Editing a minibinder against mycobacterial sigma-70

The starting design is a 91-residue minibinder that lays its second and third helices against its target, the RNA polymerase subunit sigma-70 from Mycobacterium, of which the sequence here may be a single domain. Nothing has been measured: all structures and outcomes below are computed predictions.

Target sequence: MTASRVGAPDPGLVEVLAGARTIALNFWNADEFDIYDCLRRSWYVREMPIALAAVLRATRRAVPGGDLYAVNDAEGCTAQRIAEVFNVAIAKVLQAQRKSGTQVAGAAKSVPFTGGGGR

Starting binder sequence: MKEGLRRELLEVLDEFERLIRRSGSPPKNEYVAVVRVWKEEIAEIEVLGELVVRAREAARGLEKLTRKMGNDPGFVRALERFKRLAEEVAA

The two are predicted to dock like this:
């Protein structure tokens, strides 16, 4: 699959995460409207051509061990704590988008991939 | 790797998709999407410890979903089976 060059991260990803942050600040509840509900609602209402898997993957990178319920269900968790998870996720996505944008080689339109630094 | 247990976990998630679609509840399409993410992740994880964590996380999410569905008996039965399998993966 080679749709759209390799370098373009999902541009709607930050938008979905920011929407989830807003939803969390207004509606989050550990039992009735948890972190998954915030993500799912933002993803669904925006109707972006972005996979929910990508949104969840980005969010998991913002929490220890990728376990969203460990954070969500911890004693003392708050809407602000959940919003901070999304802030961290957004920051990581923006960092990845900058690297991806700067790593797009100007070479021919052949395989556009990869020149990344080391690993 | 516990491939038989992985396959059974995926079968229960397929059942959850069917239950959600039959429920007629808005937002059924949203819940199906979440279940599908768990299926993709469980199918692709190569490290047993990661599979244990993901199955337990999915079980907690399915428990919350089951409550949102009014503890419909079909959801409850599927949930109990999924939780047992998740514990077997961890054992």
């Amino acid at each position: 699959m080679t749709a759209s060059r390799v370098g373009a991260p999902d541009p709607g990803l930050v938008e979905v995460l920011a929407g989830a942050r807003t939803i969390a600040l207004n509606f989050w509840n550990a039992d009735e409207f948890d972190i998954y509900d915030c993500l799912r609602r933002s993803w669904y209402v925006r109707e972006m051509p972005i996979a929910l898997a990508a949104v969840l993957r980005a969010t998991r990178r913002a929490v220890p061990g990728g376990d969203l319920y460990a954070v969500n269900d911890a004693e003392g968790c708050t809407a602000q704590r959940i919003a901070e998870v999304f802030n961290v996720a957004i920051a990581k996505v923006l960092q990845a988008q900058r690297k991806s944008g700067t790593q797009v080689a100007g070479a021919a339109k052949s395989v556009p991939f990869t020149g990344g630094g080391g690993r | 790797m516990k491939e038989g247990l992985r396959r059974e976990l995926l079968e229960v998630l397929d059942e959850f998709e069917r239950l959600i679609r039959r429920s007629g509840s808005p937002p059924k399409n949203e819940y199906v999407a979440v279940v599908r993410v768990w299926k993709e992740e469980i199918a692709e994880i190569e490290v047993l410890g990661e599979l244990v964590v993901r199955a337990r996380e999915a079980a907690r999410g399915l428990e919350k979903l089951t409550r949102k569905m009014g503890n419909d008996p079909g959801f409850v039965r599927a949930l109990e089976r999924f939780k047992r399998l998740a514990e077997e993966v961890a054992a």

On the binder's second helix, Glu30 forms salt bridges with target Arg40 and Arg41, and Glu41 forms one with target Arg60. Between them, binder Ala33, Val34, Val37 and Trp38 cover a largely nonpolar surface that includes target Tyr36, Trp43, Leu52, Ala53 and Leu56. On the third helix, binder Glu57 meets target Tyr36, Arg60 and Tyr69, while binder Lys64 and Lys68 pair with target aspartates. Each step edits the binder, starting from the best design so far, and is judged against that design.

What's the binding verdict on G61W with K68R? Favorable: binding is predicted to be stronger, and both edits are kept. Binder Gly61 only grazes target Tyr69, whereas tryptophan rests against both target Tyr36 and Tyr69. Binder Arg68 keeps the salt bridge to target Asp37 and adds a hydrogen bond to the backbone of target Glu32, though it lies near the like charge of target Arg40. Meanwhile, target Tyr36 loses its contact with binder Val34 and its hydrogen bond with binder Trp38. Filling the space beside the tyrosines plausibly outweighs these losses, but the credit cannot be divided between the edits.

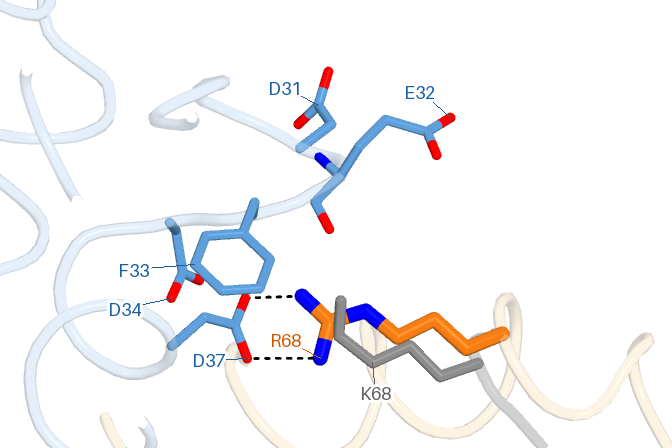
K68R is shown with the old side chain in gray, the new one in orange, and target residues including Glu32 and Asp37 in blue. Throughout, dashed lines are the polar contacts of just the one model drawn; the text counts only contacts that most of the models share.

Is the variant with P27F and V37A worse at binding than the best design so far? No, it is predicted to be better, and both edits carry forward. In a binder loop, Pro27 brushes target Arg40, and phenylalanine brushes target Arg41 as well. Binder Ala37 keeps target Ala53 but gives up valine's contacts with target Leu52 and Leu56. Elsewhere, binder Val34 reaches target Leu52, and binder Val53 and Glu57 settle against target Asp67. The smaller side chain may let the helices seat better, though replacing the proline could also contribute.

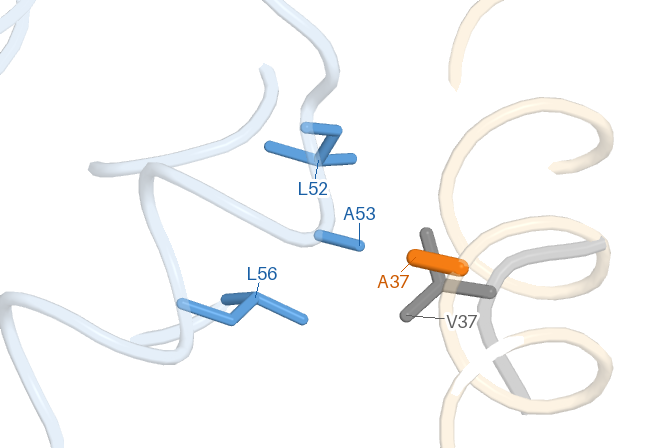
V37A is shown with target Leu52, Ala53 and Leu56.

Would the binder bind better or worse after F27Q and A37W? Far worse, by the prediction, so neither is kept. Binder position 27 stays at the fringe, with glutamine just reaching target Arg41. Binder Trp37 adds target Tyr36 and Leu56 to alanine's contact, but binder Trp61 comes away from target Tyr69. The large ring may disturb the neighboring packing, although the glutamine cannot be cleared of blame.

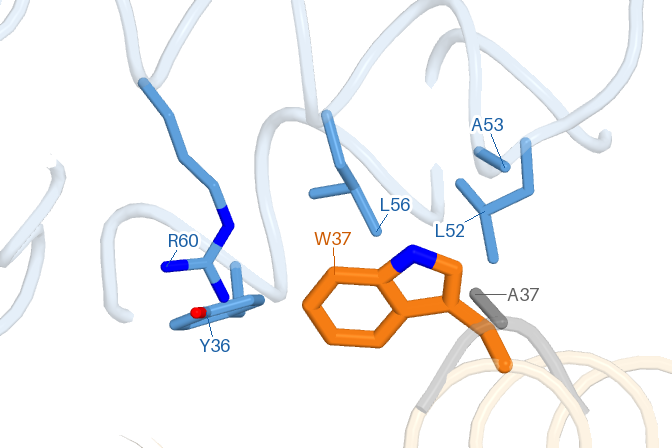
A37W is shown with target Tyr36, Leu52, Ala53, Leu56 and Arg60.

What's the verdict on E30D with R54Y? Strongly unfavorable: predicted binding is much weaker, and the pair is dropped. Beforehand, binder Glu30 bridges target Arg40 and Arg41 and leans on target Tyr44, while binder Arg54 lies against target Arg60. The variant cannot be placed reliably, so its contacts are unknown. Aspartate keeps the charge but is one carbon shorter and may not reach both arginines; the tyrosine could also be responsible.

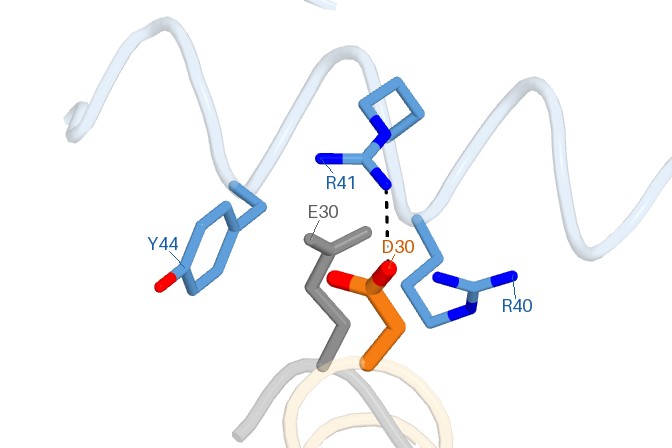
E30D is shown with target Arg40, Arg41 and Tyr44.

Is the variant with F27D and K64F worse at binding? Yes, it is predicted to be far worse and is set aside. Binder Asp27 turns a glancing contact into a salt bridge with target Arg41. Binder Lys64, however, has a salt bridge to target Asp34, a hydrogen bond to the backbone of target Ala30 and contact with target Tyr69, while phenylalanine merely rests on target Asp31. This acidic target loop probably suits a positive charge better than a nonpolar ring.

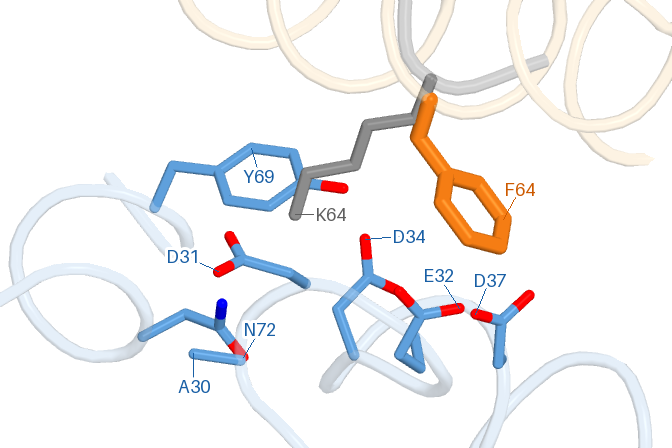
K64F is shown with target residues including Ala30, Asp31, Asp34 and Tyr69.

Would binding be better or worse after A33I? Much worse in the prediction, so alanine stays. At binder position 33, both side chains sit against target Trp43, and the contacts do not explain the drop. One possibility is that the bulkier, branched isoleucine fits poorly where the helix passes the ring.

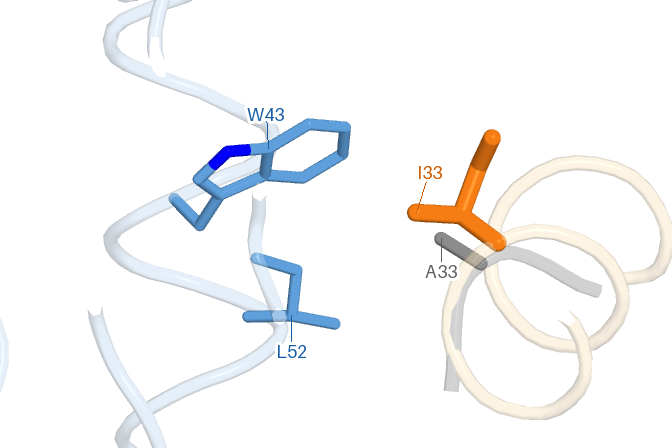
A33I is shown with target Trp43 and Leu52.

What's the binding verdict on R54E with E57L? Unfavorable: much weaker binding is expected, and neither edit is kept. Binder Glu54 replaces a like-charge contact with a salt bridge to target Arg60. But binder Leu57 only skims the surface, losing glutamate's salt bridge to that arginine and its hydrogen bonds to target Tyr36 and the backbone of target Leu68. Binder Glu41 also leaves target Arg60, joining binder Glu44 at target Arg57. Relieving one repulsion apparently does not pay for dismantling a polar network.

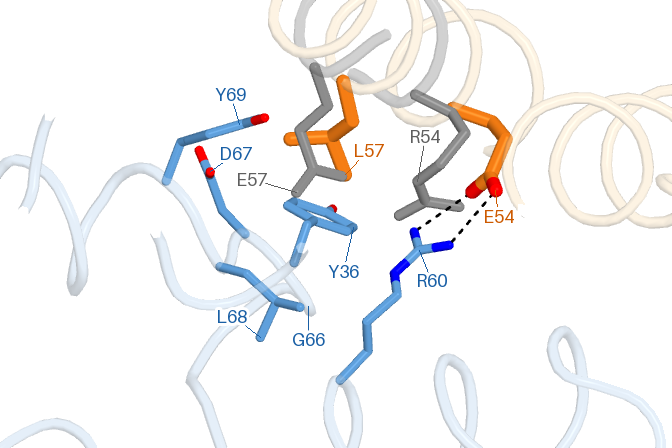
R54E and E57L are shown with target residues including Tyr36, Arg60, Asp67 and Leu68.

Is the E30M variant worse at binding than the best design so far? Yes, it is computed to be far worse and is discarded. Methionine is about as long as binder Glu30 but cannot form its salt bridges to target Arg40 and Arg41, and no trustworthy bound arrangement emerges. This single edit isolates the position and suggests that its negative charge helps anchor the binder.

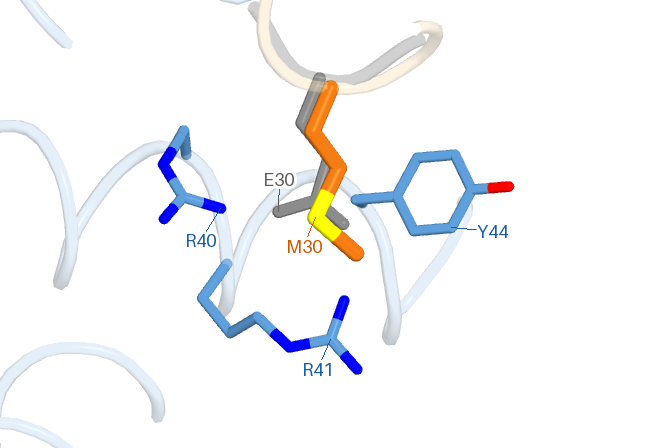
E30M, laid onto the earlier design's pose, is shown with target Arg40, Arg41 and Tyr44.

Would the binder do better or worse with V53H and R68Y? Worse, the prediction says, so both are dropped. Binder His53 loses valine's contact with target Asp67. Binder Tyr68 still hydrogen bonds to the backbone of target Glu32 but lacks arginine's salt bridge to target Asp37. Either loss could matter, and a new hydrogen bond from binder Lys64 to the backbone of target Asp31 does not seem to compensate.

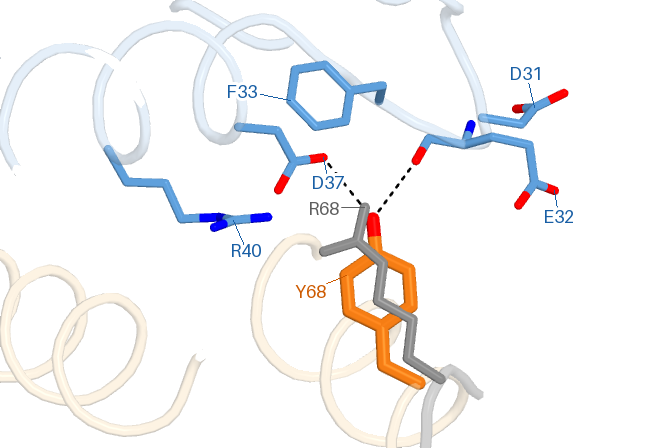
R68Y is shown with target residues including Glu32, Asp37 and Arg40.

What's the verdict on E30Y? Strongly unfavorable: modelled binding is far weaker, and glutamate stays. Binder Tyr30 still lies against target Arg40 and Tyr44, but the salt bridges are gone. The binder shifts, gaining some contacts while its Tyr31, Val34 and Ala37 part from target Arg40, Leu52 and Ala53, respectively. As with methionine, packing appears to be no substitute for charge here.

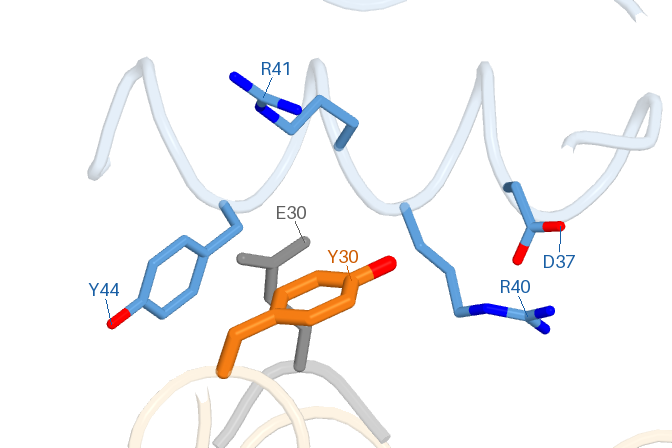
E30Y is shown with target Asp37, Arg40, Arg41 and Tyr44.

Is the variant with R60H and R68H worse at binding? Yes, it is predicted to be much worse and is not kept. At binder position 60, histidine retains contact with target Tyr69 but loses the salt bridge to target Asp73. At binder position 68, it loses the links to target Glu32 and Asp37 and finds no lasting partner. Histidine is shorter than arginine and mostly neutral, so it probably serves these acidic sites poorly.

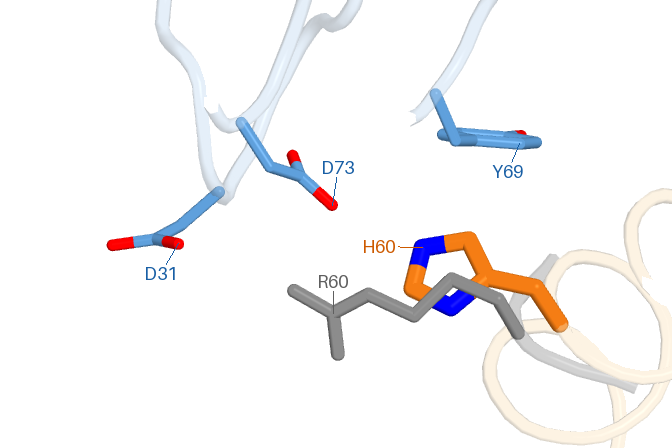
R60H is shown with target Asp31, Tyr69 and Asp73.

Would binding be better or worse after R54T and E57W? Far worse, as modelled, and the best design so far stands. Binder Thr54 loses touch with target Arg60. Binder Trp57 lies across target Arg60, Gly66 and Asp67 without glutamate's salt bridge or hydrogen bonds, while binder Val53 and Trp61 lose target Asp67 and Tyr69, respectively. The polar network again looks important, though this step too changes both positions together.

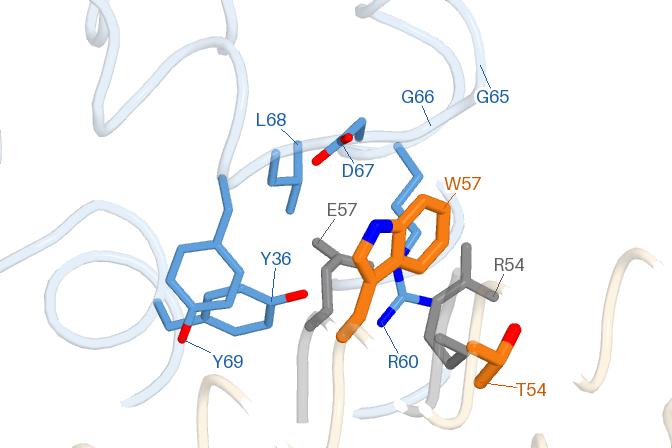
R54T and E57W are shown with target residues including Tyr36, Arg60, Gly66, Asp67 and Tyr69.

What's the binding verdict on E41W with K64L? Unfavorable: predicted binding is far weaker, so both are rejected. The edits remove the charges that link binder Glu41 to target Arg60 and binder Lys64 to target Asp34. The variant's placement is too uncertain to read new contacts from. Losing a salt bridge on each helix is a plausible cause, but each edit's share is unknown.

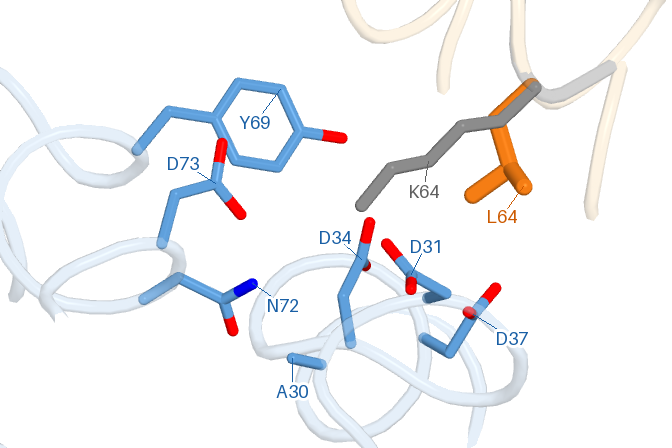
K64L, laid onto the earlier design's pose, is shown with target residues including Ala30, Asp34 and Tyr69.

Is the W38F variant worse at binding than the best design so far? No, it is predicted to be better, and the edit is kept. Both rings at binder position 38 rest on target Tyr36, so the contacts leave the gain unexplained. Tryptophan's hydrogen bond to that tyrosine has been absent since the first step, and the smaller phenylalanine may provide the same aromatic contact with an easier fit.

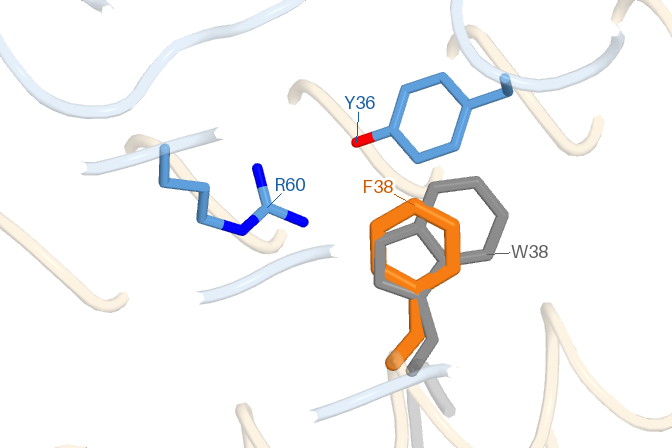
W38F is shown with target Tyr36 and Arg60.

Would the binder bind better or worse after W61M and K64V? Much worse, by the prediction, and neither carries forward. Binder Met61 keeps target Tyr69 but loses target Tyr36. Binder Val64 touches target Tyr69 in place of lysine's bonds to target Ala30 and Asp34. Farther off, a salt bridge from binder Glu40 to target Arg57 disappears, as does the packing against target Asp67. Losing the broad ring, the positive charge or both probably loosens the fit.

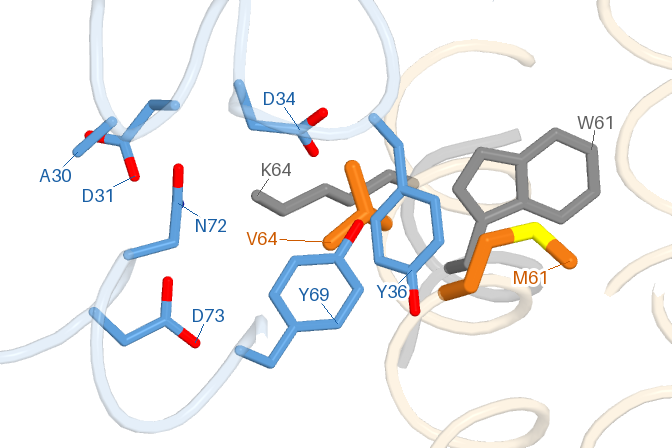
W61M and K64V are shown with target residues including Ala30, Asp34, Tyr36 and Tyr69.

What's the verdict on A37F? Indifferent: no real change in binding is predicted, so alanine stays. Binder Ala37 now touches target Leu52 and Ala53, whereas phenylalanine touches target Ala53, Leu56 and Arg60. Among other shifts, binder Val34 trades target Arg40 and Leu52 for target Tyr36. Gains and losses seem to cancel, which suggests that bulk alone does not explain the earlier result with tryptophan.

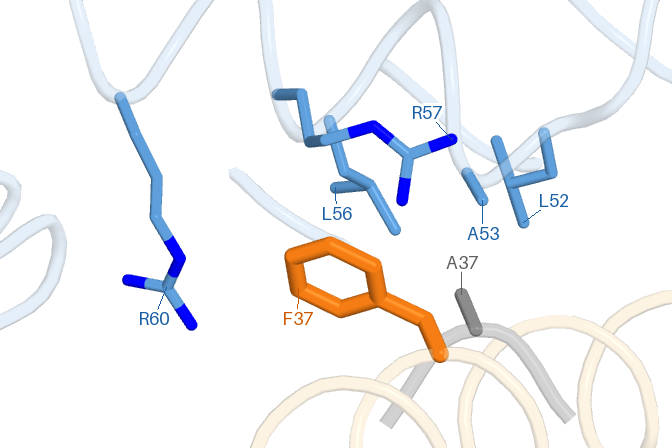
A37F is shown with target Leu52, Ala53, Leu56, Arg57 and Arg60.

Is the variant with E30L and R60Y worse at binding? Yes, it is expected to be far worse and is dropped. Leucine cannot pair with target Arg40 and Arg41 as binder Glu30 does, and tyrosine cannot replace the salt bridge from binder Arg60 to target Asp73. No dependable placement is found. The result fits a need for glutamate at binder position 30, although the second edit may add to the damage.

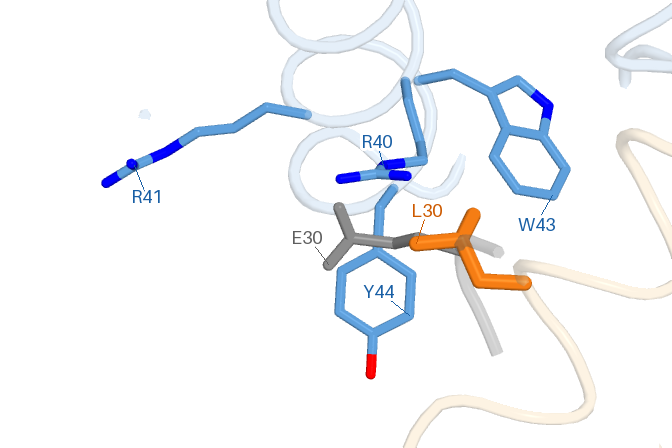
E30L is shown with target Arg40, Arg41, Trp43 and Tyr44.

Would binding be better or worse after F27H and K83R? Neither: it is predicted to be similar, and the edits are not adopted. Binder Phe27 grazes target Arg40 and Arg41, and histidine grazes only the former. Binder position 83, on the fourth helix, has no stable contact with either side chain. Both positions appear peripheral.

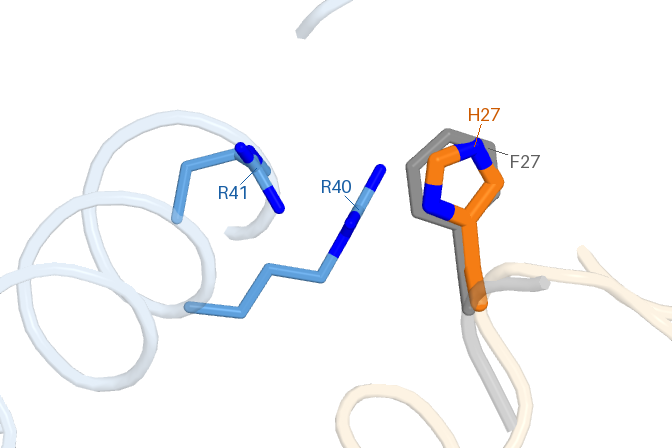
F27H is shown with target Arg40 and Arg41.

The best design overall carries P27F, V37A, W38F, G61W and K68R. It is predicted to bind far better than the starting design, and its interface is modelled with confidence.

Final binder sequence: MKEGLRRELLEVLDEFERLIRRSGSPFKNEYVAVVRAFKEEIAEIEVLGELVVRAREAARWLEKLTRRMGNDPGFVRALERFKRLAEEVAA

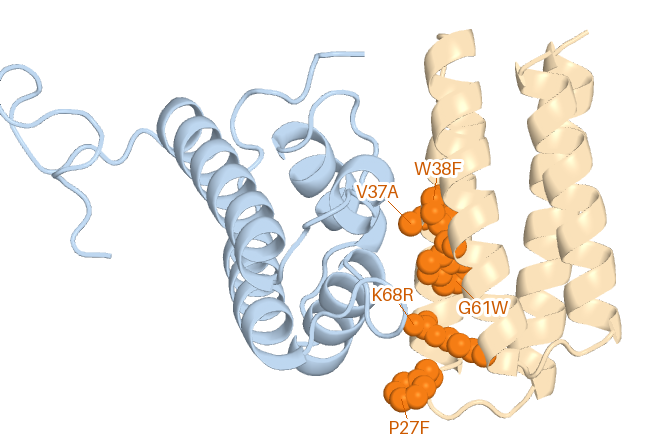
The whole final complex is shown with the target in pale blue, the binder in pale orange and the side chains that differ from the start as orange spheres.

The predictions favor a binder that matches this target's charged patches. The clearest requirement is glutamate at binder position 30, facing target Arg40 and Arg41. Paired edits also support glutamates at binder positions 41 and 57, around target Arg60, and long positive side chains at binder positions 60, 64 and 68, facing target Asp73, Asp34 and Asp37, respectively.

Between these patches, the predictions favor alanine over isoleucine at binder position 33, against target Trp43, and phenylalanine over tryptophan at binder position 38, against target Tyr36. Tryptophan at binder position 61 spans target Tyr36 and Tyr69 and is probably helpful, while binder position 37 accepts alanine or phenylalanine. The main thing to avoid is trading a salt-bridging side chain for a neutral one: every variant that does so is predicted to bind less well, even when it gains packing or a new salt bridge elsewhere.